A tryptophan in a loop, with a tyrosine beside it, was the most distinctive residue of this site on the signal recognition particle 19 kDa protein from Acidilobus. All structures and outcomes here were computed by a predictive model, and real binding may differ.

The target sequence: MIALPKEDYEGKTVIWPSYIDSQVPRSRGRKVSLSHAVPAPTVDEIVRAARELGLDPVVEEKPYPRLWYQARARVVVAKRFGRAGTIRAIADKVRELRR

The binder was an antibody Fv, its heavy chain (HC) and light chain (LC) each numbered sequentially. The starting sequences: VH: QVQLVQSGAEVKKPGSSVKVSCKASGYTRPSLSISWVRQAPGQGLEYLGYISSSEDKINYNDKFKGRVTITADKSTSTAYMELSSLRSEDTAVYYCARPEYISYNKQSSVWGQGTMVTVSS VL: DVVMTQSPLSLPVTLGQPASISCRSSQSLLDKEGNTYLYWFQQRPGQSPRRLIYVASNRDSGVPDRFSGSGSGTDFTLKISRVEAEDVGVYYCMQYVQPPATFGQGTKLEIK

This is the structural model for those sequences.
Amino acid sequence: MIALPKEDYEGKTVIWPSYIDSQVPRSRGRKVSLSHAVPAPTVDEIVRAARELGLDPVVEEKPYPRLWYQARARVVVAKRFGRAGTIRAIADKVRELRR
Amino acid sequence: QVQLVQSGAEVKKPGSSVKVSCKASGYTRPSLSISWVRQAPGQGLEYLGYISSSEDKINYNDKFKGRVTITADKSTSTAYMELSSLRSEDTAVYYCARPEYISYNKQSSVWGQGTMVTVSS
Amino acid sequence: DVVMTQSPLSLPVTLGQPASISCRSSQSLLDKEGNTYLYWFQQRPGQSPRRLIYVASNRDSGVPDRFSGSGSGTDFTLKISRVEAEDVGVYYCMQYVQPPATFGQGTKLEIK
């Protein structure tokens, strides 16, 4: 049995693309205000942003079990600025990298 | 870009085995989830099985149980499909494929180029 | 195994006209959470298949919006609003609500 990591553990936190997506309402999972969010952020953009912030990103593929249904992915990063601050910093960096 | 690159075409005799590789290139993810599908000449698609290395899970189509072995090597980002006790009806193009999660509402899929396996005496 | 039945098996279409492909499953493809595990694939001549539609109605990234999927339960449809020359190929439906994944027989789309 493999224990799934919690959203916040051992100085790390989880970033789903929906957390910073301006096209996702807060009720559906956005965790930053629209002033920080970006439309349709990709996993690769989050990874790049996290690397540039020195957050040591690791991508995890979720969920199981459906082979053709979809794969979902999230980025596990160092929680350098607290959970909310880290999510916001990544959102801001993705914005910056898109300019 | 993520690509799946498969090993080259093979010609095999009945009763032998074949092992097809599928290497993920341009891949930035730690897990390897690969499905295998085949297509006999002029025919439709047939599912063989899949492996998810992140979940330590393998699923086989029972039609091939005992003849198909699917494995993965995370260190090389390569999946393998081995089909044993080959028969002439196993002549087909063998494909590997995986889904790709891009963003909240964007998905895609990636397919290997296919590996022709010909079984003849 | 879940049987997937496509119609028509051969579909000649005039360029610029709509096309419709039907797929029927031998049992419901709906799960407890309301998802419908029906997928559509396209295989152009000489190429690997590619997925067009996942979960009955969602287009894969890069698939033109002239393609749409619909249906629920056991009856599903892939529509092309205006057929283009690049749409020639074989189209397959597939289910994965029950192992093993199973495909329809394919529908060969040709330009008249």

This Fv could not be placed reliably on the target. Each variant made one substitution in the working design, the best so far, and was compared with it.

Carrying HC Y27->W, the binder was predicted to attach about as firmly as before. The substitution enlarged an aromatic ring in CDR-H1, but neither version had a dependable placement from which to read contacts. Tyrosine stayed.

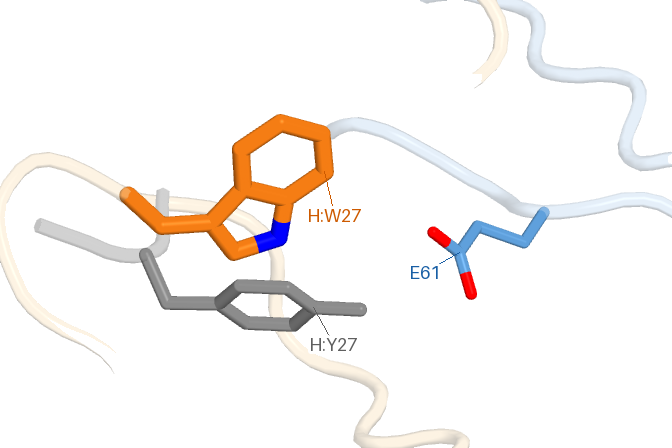
HC Y27->W is shown with target E61, the old side chain in gray, the new in orange and the target residue in blue. Throughout, dashed lines are the polar contacts of just the one model drawn; the text goes by what most predictions agree on, which may be fewer bonds.

HC I102->Y was unfavorable for predicted binding. It exchanged a branched aliphatic side chain in CDR-H3 for a larger aromatic one. The complex remained uncertain, so no contact could explain the decline.

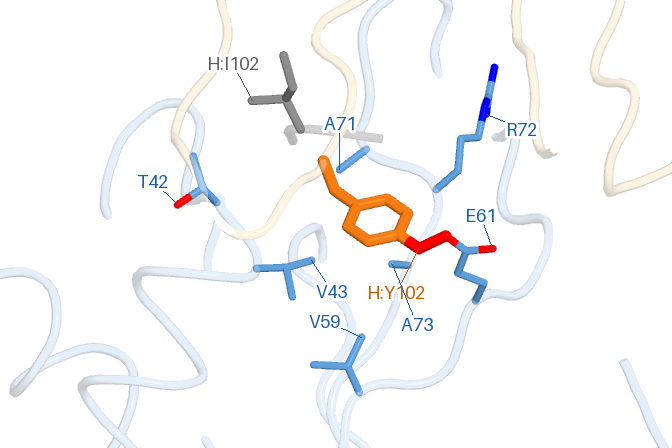
HC I102->Y is shown with target residues including T42, V43 and A71.

As for HC Y101->P, modelled binding suffered. Proline removed an aromatic ring from CDR-H3 and restricted its backbone. Either change might have mattered, but neither complex was trustworthy enough to tell.

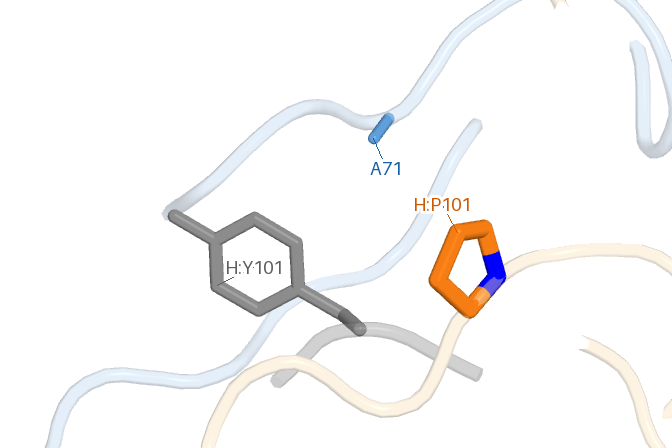
HC Y101->P is shown with target A71, the old binder laid onto the new pose.

With LC Y39->E, the computed association seemed to hold. Trading a ring for a negative charge in CDR-L1 left the binder's position unresolved, and the working design kept its tyrosine.

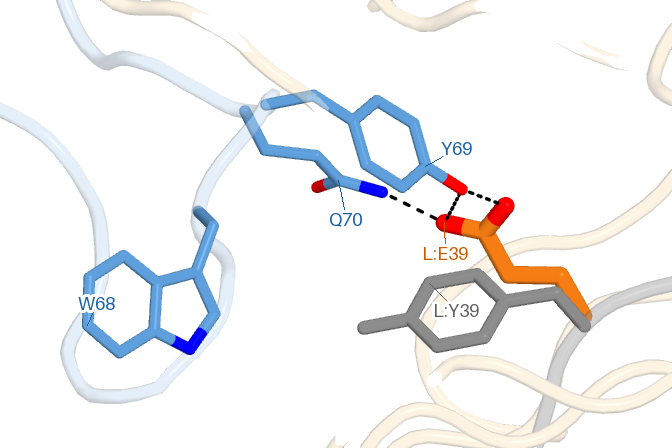
LC Y39->E is shown with target W68, Y69 and Q70.

With HC S103->M introduced, predicted affinity fell. A small polar side chain in CDR-H3 became long and hydrophobic. With no reliable placement before or after, the cause stayed unknown.

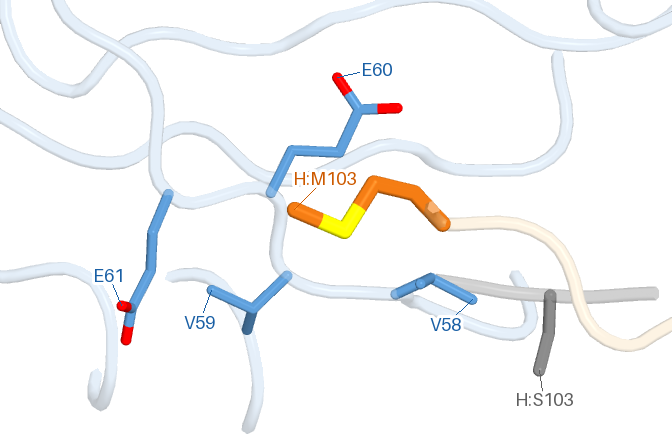
HC S103->M is shown with target V58 through E61, the old binder laid onto the new pose.

Binding was modelled for LC E33->K, which helped, and this variant became the working design. The lysine in CDR-L1 made no consistent contact with the target. The charge reversal may have acted indirectly, through loop shape or overall electrostatics, but the contacts did not explain the gain.

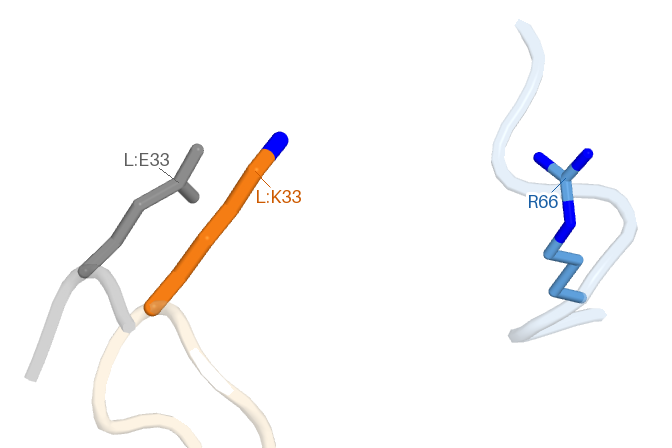
LC E33->K is shown with target R66.

Carrying HC I102->P, the binder was expected to attach far less firmly. The isoleucine's backbone had hydrogen-bonded to that of target V43, in a helix, whereas the proline variant could no longer be placed with confidence. Proline, rigid and lacking an amide hydrogen, plausibly disrupted that pairing. The earlier decline with tyrosine suggested that the side chain mattered too.

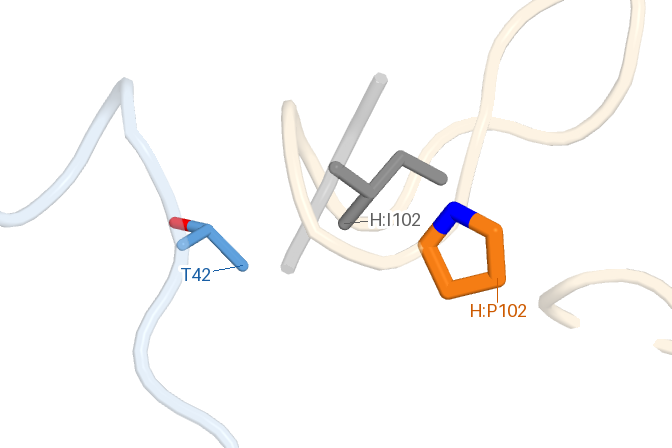
HC I102->P is shown with target T42.

HC S33->I was favorable for predicted binding and was carried forward. The CDR-H1 serine had only grazed target E61, while isoleucine rested against target P63 on the same strand. Elsewhere, HC P99 gained contact with target A71, and LC M94 with target Y69. A branched hydrocarbon probably suited the nonpolar proline ring and helped seat the neighboring loops.

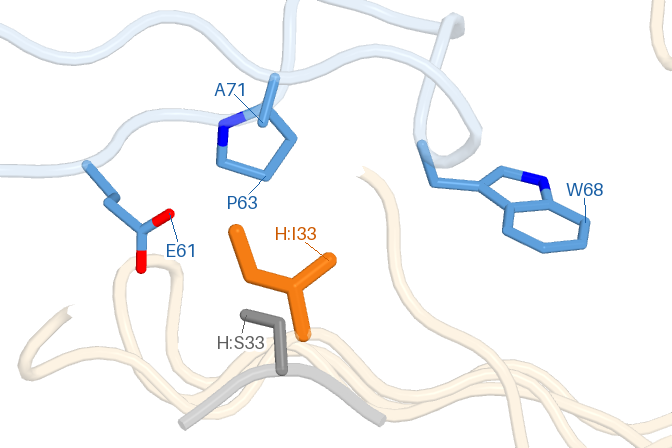
HC S33->I is shown with target E61, P63, W68 and A71.

In the case of HC Y101->W, modelled binding suffered badly. Tyrosine had nestled among target P17, V43, A71, R72 and A73, and tryptophan kept all but P17. Target W68 also changed partners, gaining a hydrogen bond from HC S35 and contact with LC F41 while losing LC A101. The larger ring probably fitted poorly and shifted the interface.

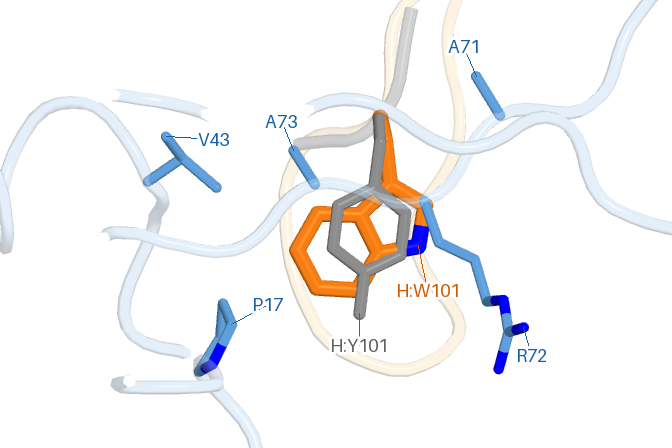
HC Y101->W is shown with target P17, V43, A71, R72 and A73.

With HC S52->F, the predicted association seemed to improve, and the substitution joined the working design. The CDR-H2 serine had merely brushed target P63, but phenylalanine lay across target E61, K62, P63 and A71. HC P30 and HC I33 now met target E61, and HC E55 formed a salt bridge with target K62. The broader coverage apparently outweighed the loss of HC S54's hydrogen bond to the target E61 backbone and of HC P99's contact with target A71.

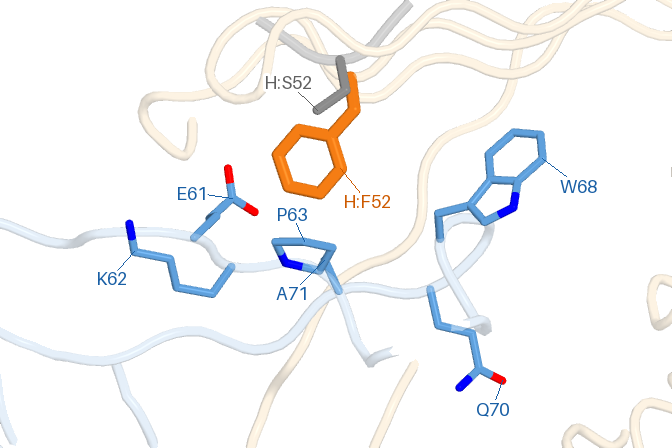
HC S52->F is shown with target residues including E61, K62, P63 and A71.

With HC K57->Y introduced, computed affinity fell. The CDR-H2 lysine had scarcely reached target P63. Tyrosine leaned on target L67, while target R66 gained contact with LC Y96 and a hydrogen bond with the LC V97 backbone. These additions did not explain the decline, and they illustrated that more contact need not mean a better design.

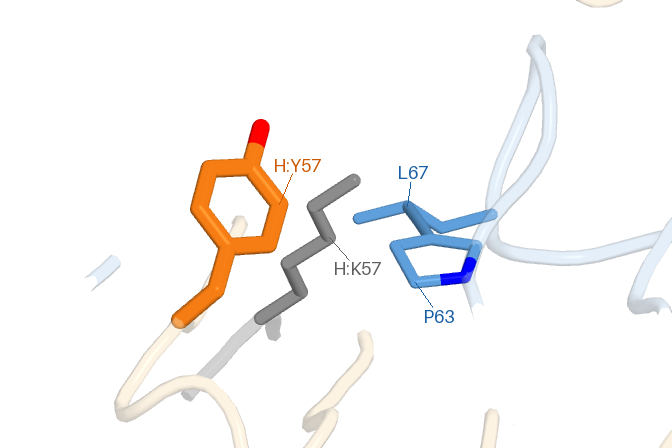
HC K57->Y is shown with target P63 and L67.

Binding was modelled for HC S35->W, which hurt it. The CDR-H1 serine had sat against target Y69, and tryptophan met target W68 instead. Target E61 lost its contacts with HC P30 and HC S31, including a hydrogen bond to the latter's backbone. The added bulk may have levered CDR-H1 away from the strand.

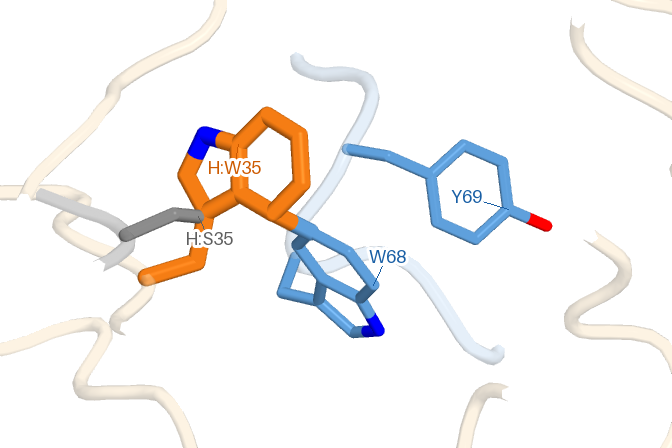
HC S35->W is shown with target W68 and Y69.

Carrying HC Y101->F, the binder was predicted to attach less firmly. Phenylalanine touched the same target residues as tyrosine, but HC P30 and HC F52 lost target E61, while LC Y96 gained target Y69. The hydroxyl had no identified partner, though it may have helped position the ring. Together with proline and tryptophan, this suggested a position tuned to tyrosine's size and polarity.

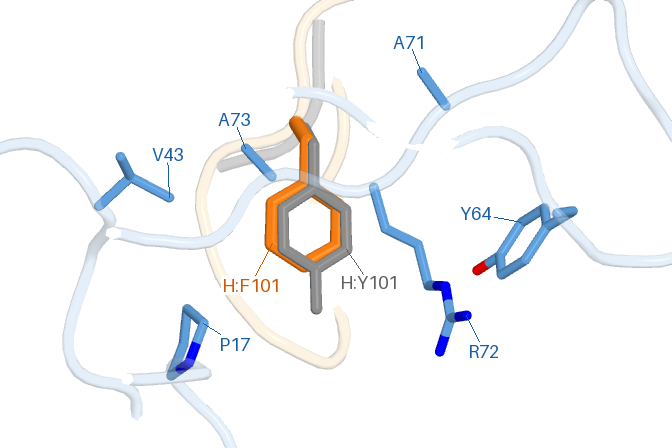
HC Y101->F is shown with target P17, V43, Y64 and A71 through A73.

HC N105->Q was favorable for computed binding and entered the working design. The CDR-H3 asparagine had had no lasting hold on the target. Glutamine hydrogen-bonded to target D21 and Q23 and lay against target A40, while LC Y96 gained contact with target Y69. One extra methylene probably brought the amide within reach of this polar loop.

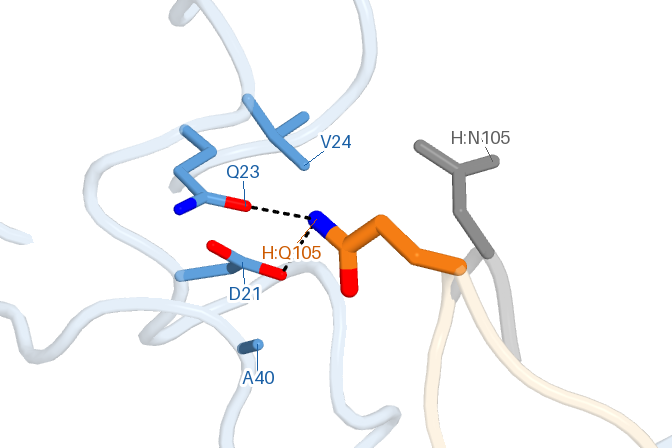
HC N105->Q is shown with target D21, Q23, V24 and A40.

As for HC R98->Q, predicted binding suffered severely. The arginine, at the base of CDR-H3, had formed a salt bridge with target E61. Glutamine was polar but uncharged, and the binder's placement became unreliable, suggesting that the charge pair anchored the interface.

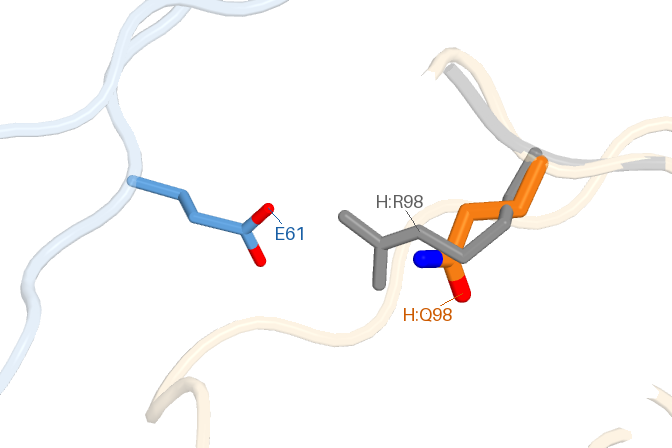
HC R98->Q is shown with target E61, the variant laid onto the earlier design's pose.

With HC R98->N, the modelled association seemed to deteriorate sharply. Asparagine could not supply the salt bridge to target E61 either, and again no dependable complex emerged. Both amides presumably lacked the necessary charge and reach.

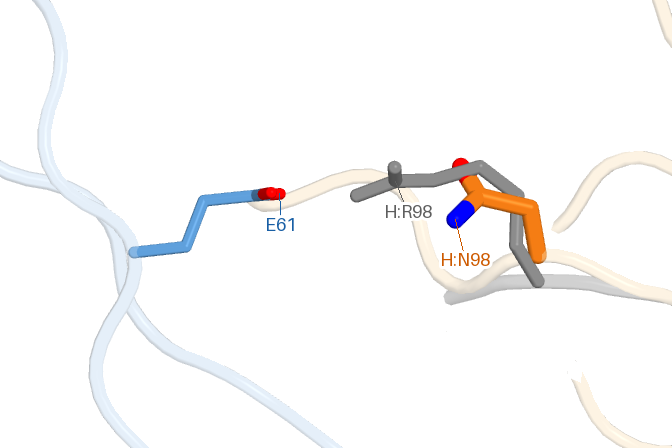
HC R98->N is shown with target E61, the variant laid onto the earlier design's pose.

The best design overall carried LC E33->K and HC S33->I/S52->F/N105->Q. It was predicted to bind far better than the start, with a confidently modelled interface. Its sequences: VH: QVQLVQSGAEVKKPGSSVKVSCKASGYTRPSLIISWVRQAPGQGLEYLGYIFSSEDKINYNDKFKGRVTITADKSTSTAYMELSSLRSEDTAVYYCARPEYISYQKQSSVWGQGTMVTVSS VL: DVVMTQSPLSLPVTLGQPASISCRSSQSLLDKKGNTYLYWFQQRPGQSPRRLIYVASNRDSGVPDRFSGSGSGTDFTLKISRVEAEDVGVYYCMQYVQPPATFGQGTKLEIK

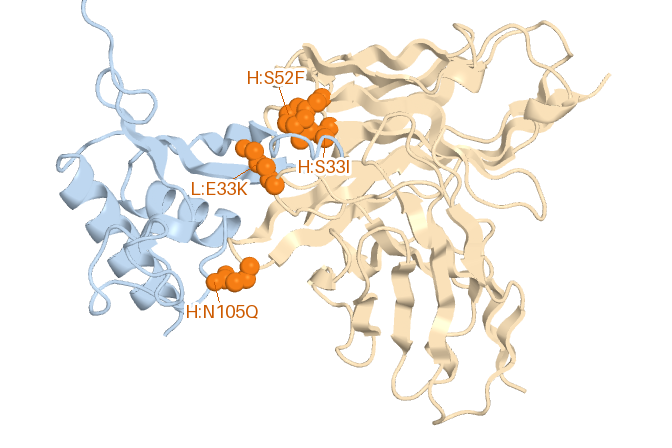
The whole final complex is shown with the target in pale blue, the binder in pale orange and the side chains that differ from the start as orange spheres.

The predictions favored an interface built around CDR-H3: a long, positive arginine at HC 98 facing target E61, tyrosine at HC 101 against target P17, V43 and A71 through A73, isoleucine at HC 102 with its backbone paired to target V43, and glutamine at HC 105 reaching target D21 and Q23. Along the target strand from E61 to P63, they favored hydrophobic cover from HC I33 and HC F52, beside the salt bridge from HC E55 to target K62. Tyrosines at HC 50, LC 37, LC 39 and LC 96 lined the target's W68 loop, although their individual worth was not established, and lysine was preferred to glutamate at LC 33.

The predictions disfavored neutral amides at HC 98, proline or other aromatics at HC 101, proline or tyrosine at HC 102, tryptophan at HC 35, tyrosine at HC 57 and, in an uncertain complex, methionine at HC 103.